# A nanobody against an HTH HARE-type domain

The starting design is a nanobody that sits against a mostly helical surface of an HTH HARE-type domain-containing protein from Bacteroidota. All structures and outcomes here are computed predictions, not measurements.

Target sequence: MVEKREYVKRLGVFLHQNGTTMSITELADHLKRNHFKTDSGADYEGGRGTYGFISTTYDWLVAQGQQAEADSVAKAFTKPDGSYAY

Starting nanobody: QVQLQESGGGLVQAGGSLRLSCAASGSSISDDVMGWYRQAPGKQREFVAISIDESTLEAGSVKGRFTISRDNAKNTVYLQMNSLEPEDTAVYYCNVQEGFTIYWGQGTQVTVSA

Predicted structure:
């Protein structure tokens, strides 16, 4: 199993390049079902822990020099109103 | 450069099963994100399933009925389709993401009759 930020990078790039999005709720359910945990060892629940995770993943990618990947992650996930979760 | 060939489509009665295969050539897919999409006549292309590393995700409309899997030794990804419904009728496409490039197969027709 790859590290959770690398996983979300790959998922986000795939979704964005395919012109599709995933809701924040779907992402949280997916992370939980695949046993990804928050840094404190909890399950991802709804949007709350998952918004922060998208934000920290974006920052991590920028720090790695992967701006294009970060931008894809920012555009792959949506709030309930259909706007981007980042 | 990856080349993809889908197979396993066809005509099946509702309630039946099919297994689609997507054989890759040109490079190994073991580190790649692989997916299945479908497009029914007059509709937009729809996400079906994705395989990343050891994890899989299927769209809610097919969850519990369809399963994506891969065999990296055969350089092949599969879509097992159970409990098929007429609404599943579509051309099914596999794809692979390598970096920022998406390679698509040519598609295989699945037709589910009542």
């Amino acid at each position: 199993m790859v590290e959770k930020r690398e996983y979300v990078k790959r998922l986000g790039v795939f979704l964005h390049q395919n012109g599709t999005t995933m809701s924040i709720t779907e992402l949280a359910d997916h992370l939980k079902r695949n046993h990804f945990k928050t840094d404190s060892g909890a399950d991802y629940e709804g949007g709350r822990g998952t918004y922060g995770f998208i934000s920290t993943t974006y920052d991590w990618l920028v720090a790695q020099g992967q701006q294009a990947e970060a931008d894809s992650v920012a555009k792959a996930f949506t709030k309930p109103d259909g706007s981007y979760a980042y | 450069q990856v080349q993809l060939q889908e197979s396993g489509g066809g005509l099946v009665q509702a309630g039946g099963s099919l297994r689609l295969s997507c054989a890759a050539s040109g490079s190994s897919i073991s580190d790649d994100v692989m997916g299945w999409y479908r497009q029914a006549p007059g509709k937009q292309r729809e996400f079906v399933a994705i395989s990343i590393d050891e994890s899989t995700l299927e769209a809610g409309s097919v969850k519990g009925r369809f399963t994506i899997s891969r065999d990296n030794a055969k350089n092949t990804v599969y879509l097992q389709m159970n409990s098929l419904e007429p609404e599943d009728t579509a051309v099914y496409y596999c794809n692979v993401q390598e970096g920022f490039t998406i390679y698509w197969g040519q598609g295989t027709q699945v037709t589910v009759s009542a």

Numbering runs sequentially along each chain, with no antibody scheme. The binder's V33 (CDR1), Y37 (framework), I50 (CDR2), N95 and Q97 (both CDR3) gather around target F14. CDR2 also reaches target Y7, R10, L11 and N34, while CDR3 covers target Q17 and N18 and extends to A68 and E69.

1. In CDR3, binder F100 touches target V13, Q17, A68 and E69. What does F to L at position 100 do? The mutation is predicted to improve binding and is carried forward. Leucine keeps only the contact with target E69, while binder I102 gains one with target F14. The smaller side chain may let the loop settle better, though the contacts alone do not explain the gain.

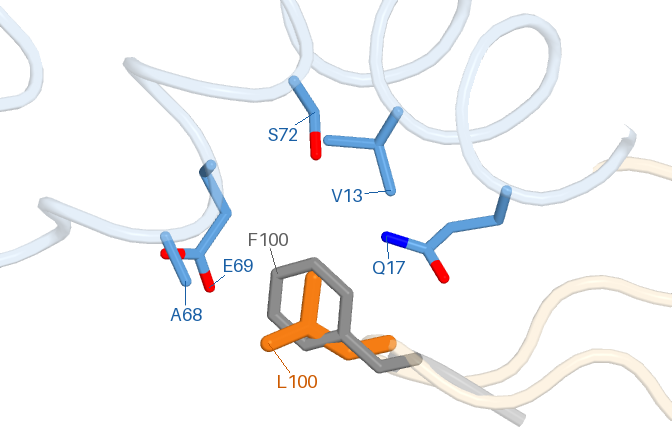
F to L at position 100, with the old side chain in gray, the new one in orange, and target V13, Q17, A68 and E69 in blue. Dashes in these pictures mark polar contacts in a single prediction; some don't hold up in repeat predictions, and the text doesn't count them.

2. Binder S55 in CDR2 rests against target Y7 and hydrogen-bonds to N34. How does S to G at position 55 fare? It is predicted to boost binding, and this candidate becomes the running best. Glycine only grazes target Y7, H30 and N34, and binder Y37 and W104 lose their packing against target T20 and N18, respectively. Extra room or backbone freedom may be worth more here than the hydrogen bond.

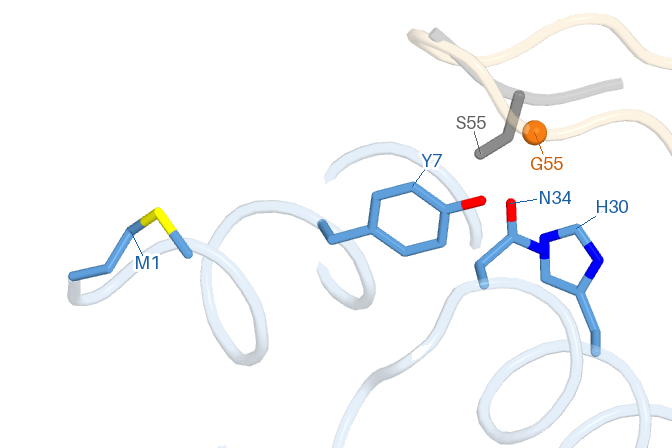
S to G at position 55, with target Y7, H30 and N34.

3. In the running best, I102 of CDR3 lies against target Q17 and N18. What follows from I to L at position 102? This mutation is predicted to improve binding, so it joins L100 and G55 in the running best. Leucine keeps those contacts and reaches target F14, and the backbone of binder L100 gains a hydrogen bond to target Q17. Branching farther from the backbone probably helps it meet the aromatic ring.

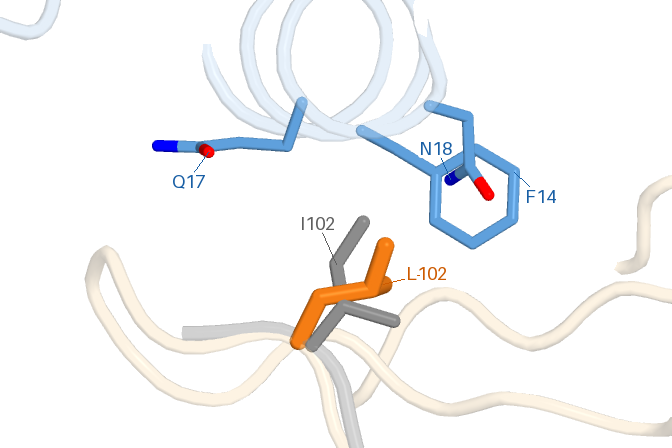
I to L at position 102, with target F14, Q17 and N18.

4. Binder N95 in CDR3 touches target F14 and hydrogen-bonds to N18. What happens with N to G at position 95? The change is predicted to diminish binding and is dropped. Glycine scarcely reaches F14 and loses the hydrogen bond. Target R10 also loses a salt bridge to binder D53 and a hydrogen bond to the backbone of binder D31. Asparagine's particular fit may help align the wider interface.

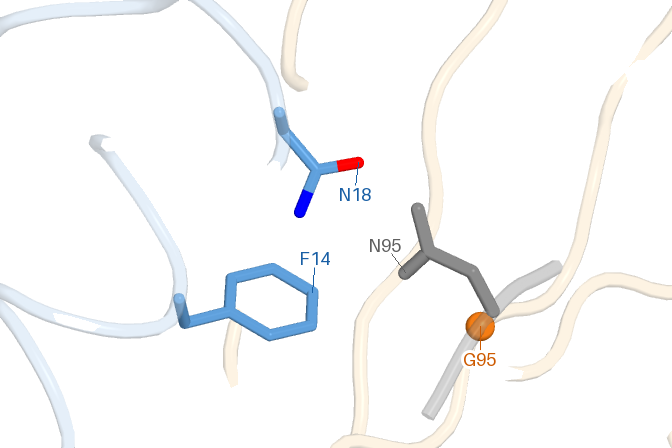
N to G at position 95, with target F14 and N18.

5. Binder I52 in CDR2 nestles among target Y7, R10 and L11. What does I to L at position 52 bring? It is predicted to impair binding, so isoleucine stays. Leucine touches the same residues, but binder I50 parts from target L11, and the backbone of binder T56 loses its hydrogen bond to target R33. As these side chains are hydrophobic isomers, shape is the likely difference.

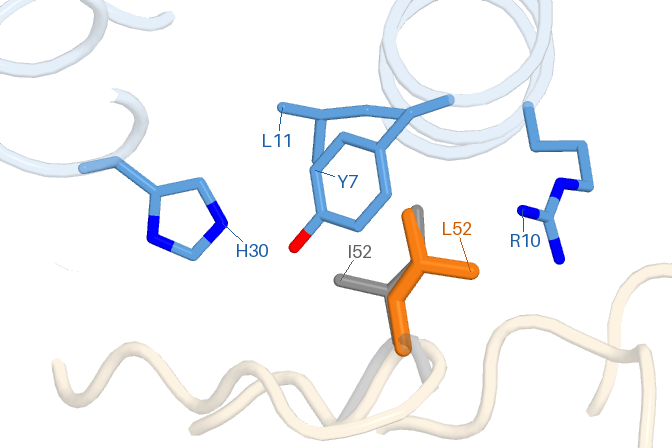
I to L at position 52, with target Y7, R10 and L11.

6. Binder G55 only brushes target Y7, H30 and N34. How does G to E at position 55 turn out? It is predicted to diminish binding sharply and is not kept. Glutamate presses against target Y7 and N34, while binder D31 loses its backbone bond to target R10 and binder F47 leaves target T20. Fitting a side chain here may push the binder out of position.

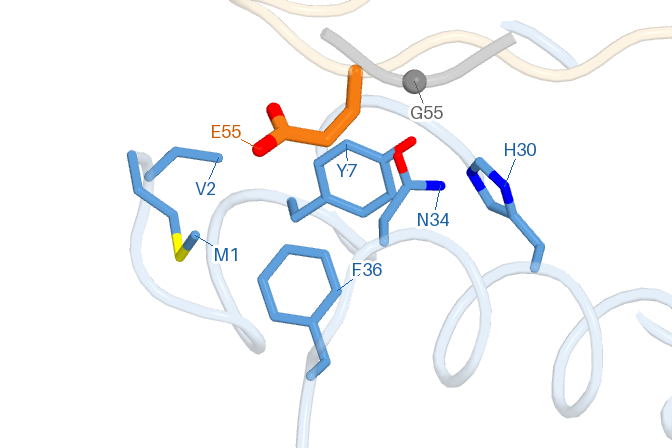
G to E at position 55, with target Y7, H30 and N34.

7. In the running best, D53 of CDR2 forms a salt bridge with target R10. What is the effect of D to L at position 53? The mutation is predicted to impair binding severely, and aspartate remains. Leucine touches target V2, Y7 and R10 but cannot pair with arginine's positive charge. Nonpolar contact seems a poor substitute for that pairing.

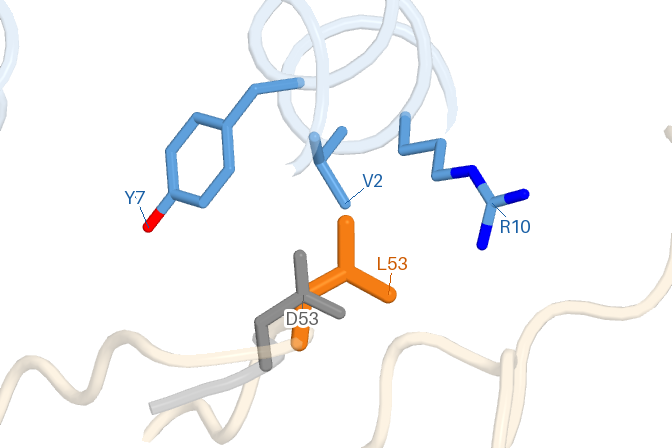
D to L at position 53, with target V2, Y7 and R10.

8. What comes of I to W at position 52, where the binder meets target Y7, R10 and L11? It is predicted to diminish binding greatly, and the running best stands. The candidate cannot be placed reliably on the target, so its contacts are unknown. The broad indole ring is plausibly too bulky for the space isoleucine fills.

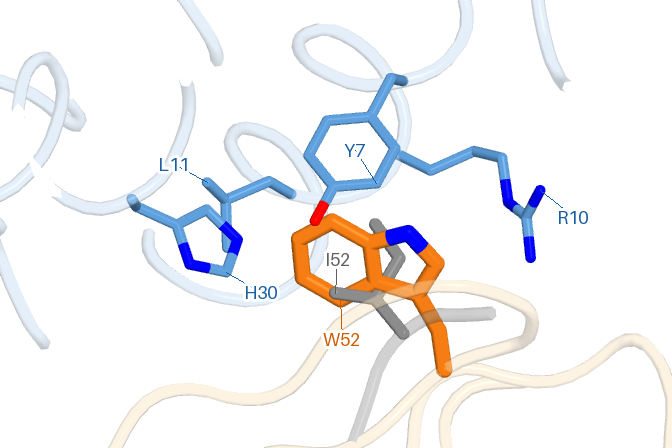
I to W at position 52, with target Y7, R10, L11 and H30.

9. Binder G35 in CDR1 makes only glancing contact with target F14. What does G to M at position 35 do? This change is predicted to impair binding heavily and is discarded. Methionine and binder F47 now touch F14, but binder V33 no longer does, and binder D53 loses its salt bridge to target R10. The added bulk probably disturbs how the binder cradles the ring.

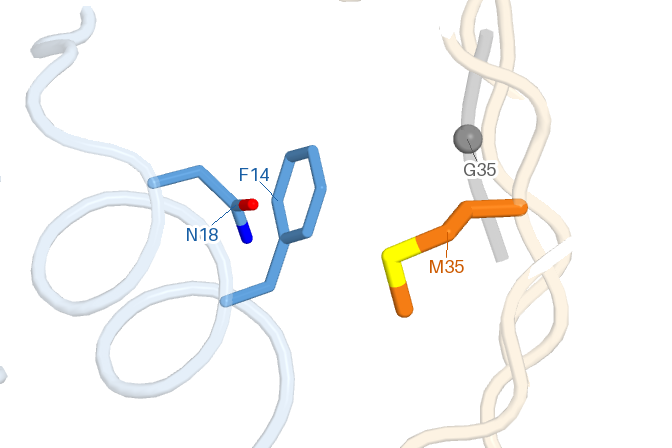
G to M at position 35, with target F14 and N18.

10. How does N to L at position 95 fare, replacing the binder amide that touches target F14 and bonds to N18? It is predicted to diminish binding, so asparagine stays. Leucine still meets F14 but cannot make the hydrogen bond, and binder D53 trades its bridge with target R10 for contacts with target M1 and V2. Similar size is apparently not enough without the amide's chemistry.

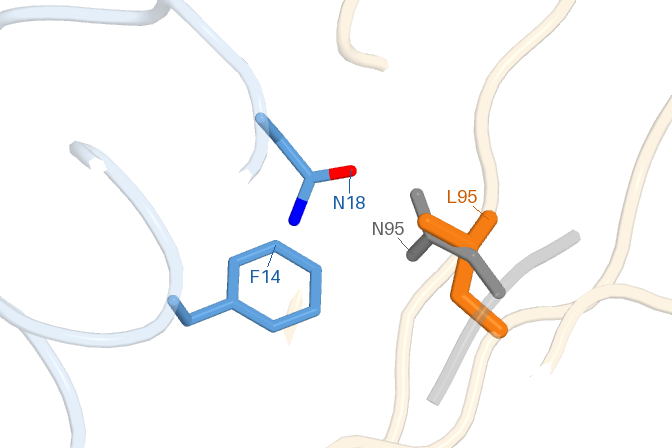
N to L at position 95, with target F14 and N18.

11. Binder V33 in CDR1 leans on target R10 and F14. What follows from V to Q at position 33? The mutation is predicted to impair binding strongly and is dropped. Glutamine reaches the same residues, but binder Y37 loses its contact with F14 and its hydrogen bond to target T20, and binder D31 loses its backbone bond to R10. A polar, longer side chain probably fits poorly where compact, nonpolar valine sits.

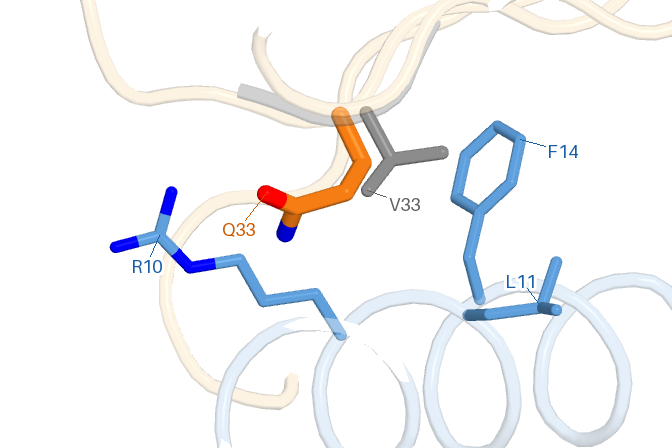
V to Q at position 33, with target R10, L11 and F14.

12. With binder I52 lying against target Y7, R10 and L11, what does I to R at position 52 bring? It is predicted to diminish binding drastically, leaving the running best as it is. No dependable model of the complex emerges. Arginine is probably too long for this site, and its charge may also repel target R10.

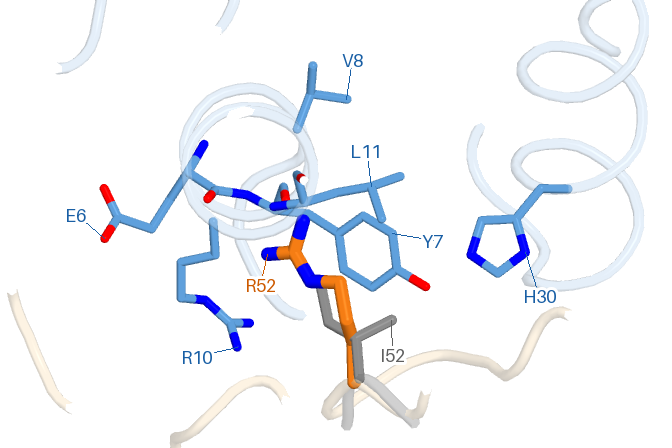
I to R at position 52, laid onto the earlier design's pose, with target E6, Y7, R10 and L11.

13. What happens with G to R at position 55, where the binder skims target Y7, H30 and N34? The change is predicted to impair binding severely, and glycine stays. Arginine contacts target Y7, N34 and F36, but binder T56 loses its backbone bond to target R33 and binder F47 leaves target T20. Since both charges fare badly and even serine trails glycine, limited room or backbone geometry is the likelier cause.

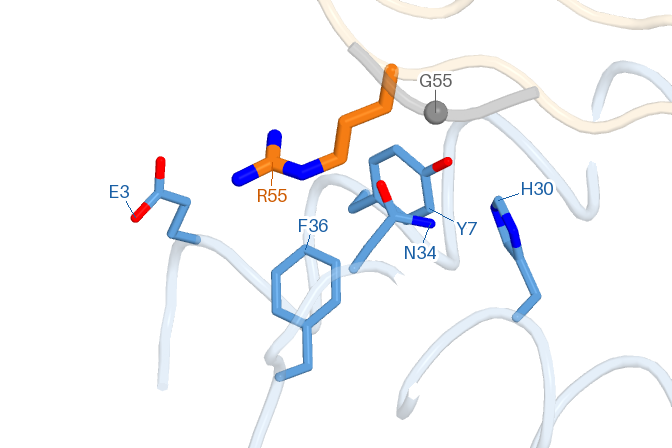
G to R at position 55, with target Y7, H30, N34 and F36.

14. Binder V33 contacts target R10 and F14. How does V to N at position 33 turn out? It is predicted to diminish binding greatly and is set aside. The candidate's placement is too uncertain to assign contacts. Asparagine is nearer valine's size than glutamine is, which suggests that polarity or the loss of valine's shape matters beyond length alone.

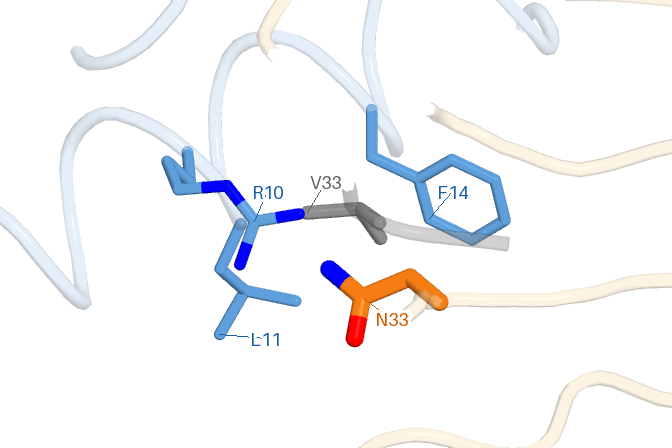
V to N at position 33, with target R10, L11 and F14.

15. Binder D31 in CDR1 hydrogen-bonds to target R10 through its backbone. What is the effect of D to E at position 31? It is predicted to leave binding about the same, and the running best keeps aspartate. Glutamate preserves the backbone bond and the negative charge, which probably explains why the extra length matters little.

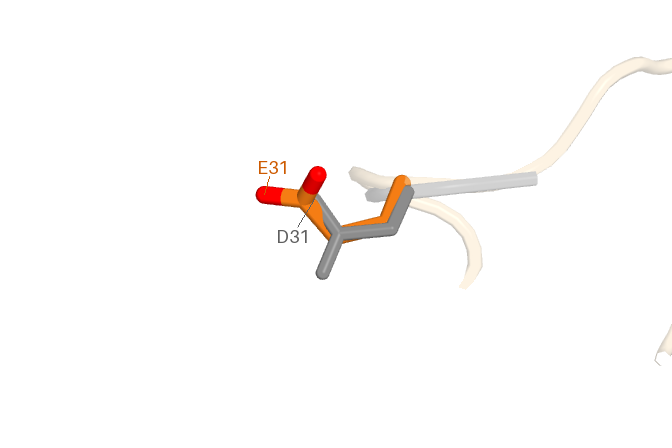
D to E at position 31, with no target residue near enough to draw.

16. Binder N95 meets target F14 and hydrogen-bonds to N18. What does N to E at position 95 do? The mutation is predicted to impair binding and is not adopted. Glutamate keeps both interactions, and binder R45 gains a bond to N18, yet target R10 loses its links to binder D31 and D53. Every replacement tried at 95 costs the D53 salt bridge, suggesting that asparagine helps seat the binder beyond simply bonding to N18.

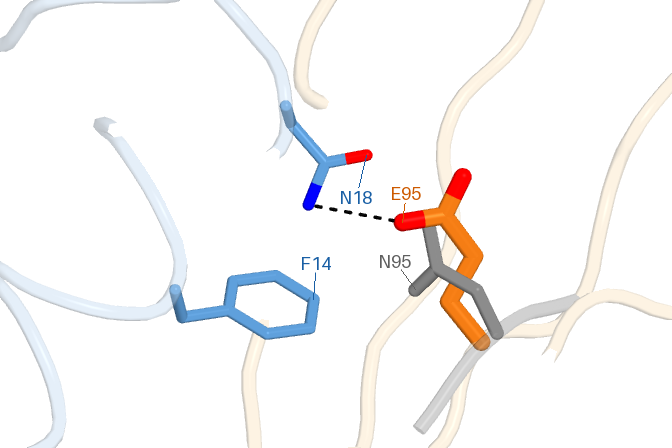
N to E at position 95, with target F14 and N18.

17. How does I to Y at position 52 fare, in place of the binder side chain touching target Y7, R10 and L11? It is predicted to diminish binding sharply, so isoleucine remains. Tyrosine touches target V2, Y7 and R10 but misses L11, and binder D53 loses its salt bridge to R10. This again points to a site that suits isoleucine's compact shape.

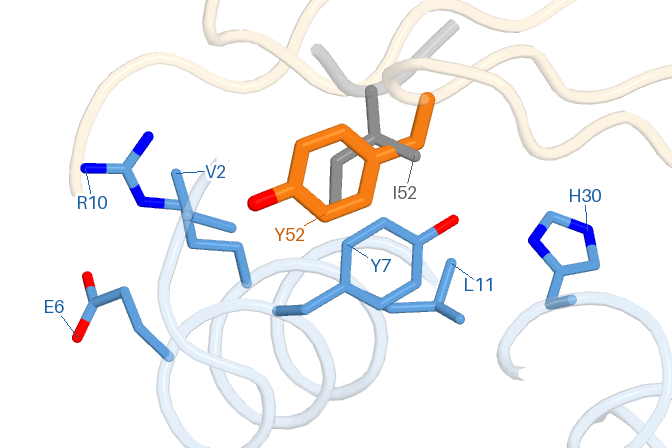
I to Y at position 52, with target V2, Y7, R10 and L11.

The best design overall is candidate 3, which carries S to G at position 55, F to L at position 100 and I to L at position 102. Together these mutations are predicted to improve binding greatly over the start, and the interface is modelled with confidence.

Final nanobody: QVQLQESGGGLVQAGGSLRLSCAASGSSISDDVMGWYRQAPGKQREFVAISIDEGTLEAGSVKGRFTISRDNAKNTVYLQMNSLEPEDTAVYYCNVQEGLTLYWGQGTQVTVSA

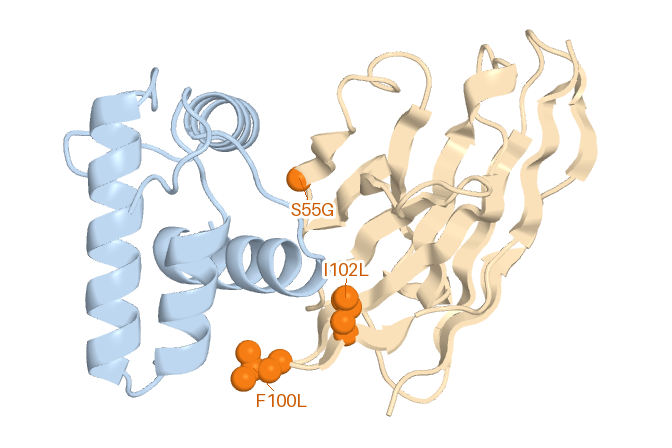
The whole final complex, with the target in pale blue, the binder in pale orange and the side chains that differ from the start as orange spheres.

For this target, the predictions favor a close, largely nonpolar fit around its F14, supplied by binder V33, Y37, I50 and L102, with G35 leaving room. In CDR3 they favor asparagine at 95, bonded to target N18, and leucine over the starting residues at 100 and 102. In CDR2 they favor isoleucine at 52 against target Y7, R10 and L11, aspartate at 53 to pair with target R10, and glycine at 55. Binder position 31 acts through its backbone and accepts either acidic residue.

The predictions argue against polar amides at binder position 33, added bulk at 35 or 55, larger or differently branched side chains at 52, and trading D53 or N95 for a hydrophobic residue. They give little reason to add a contact if it costs the binder its hold on target R10.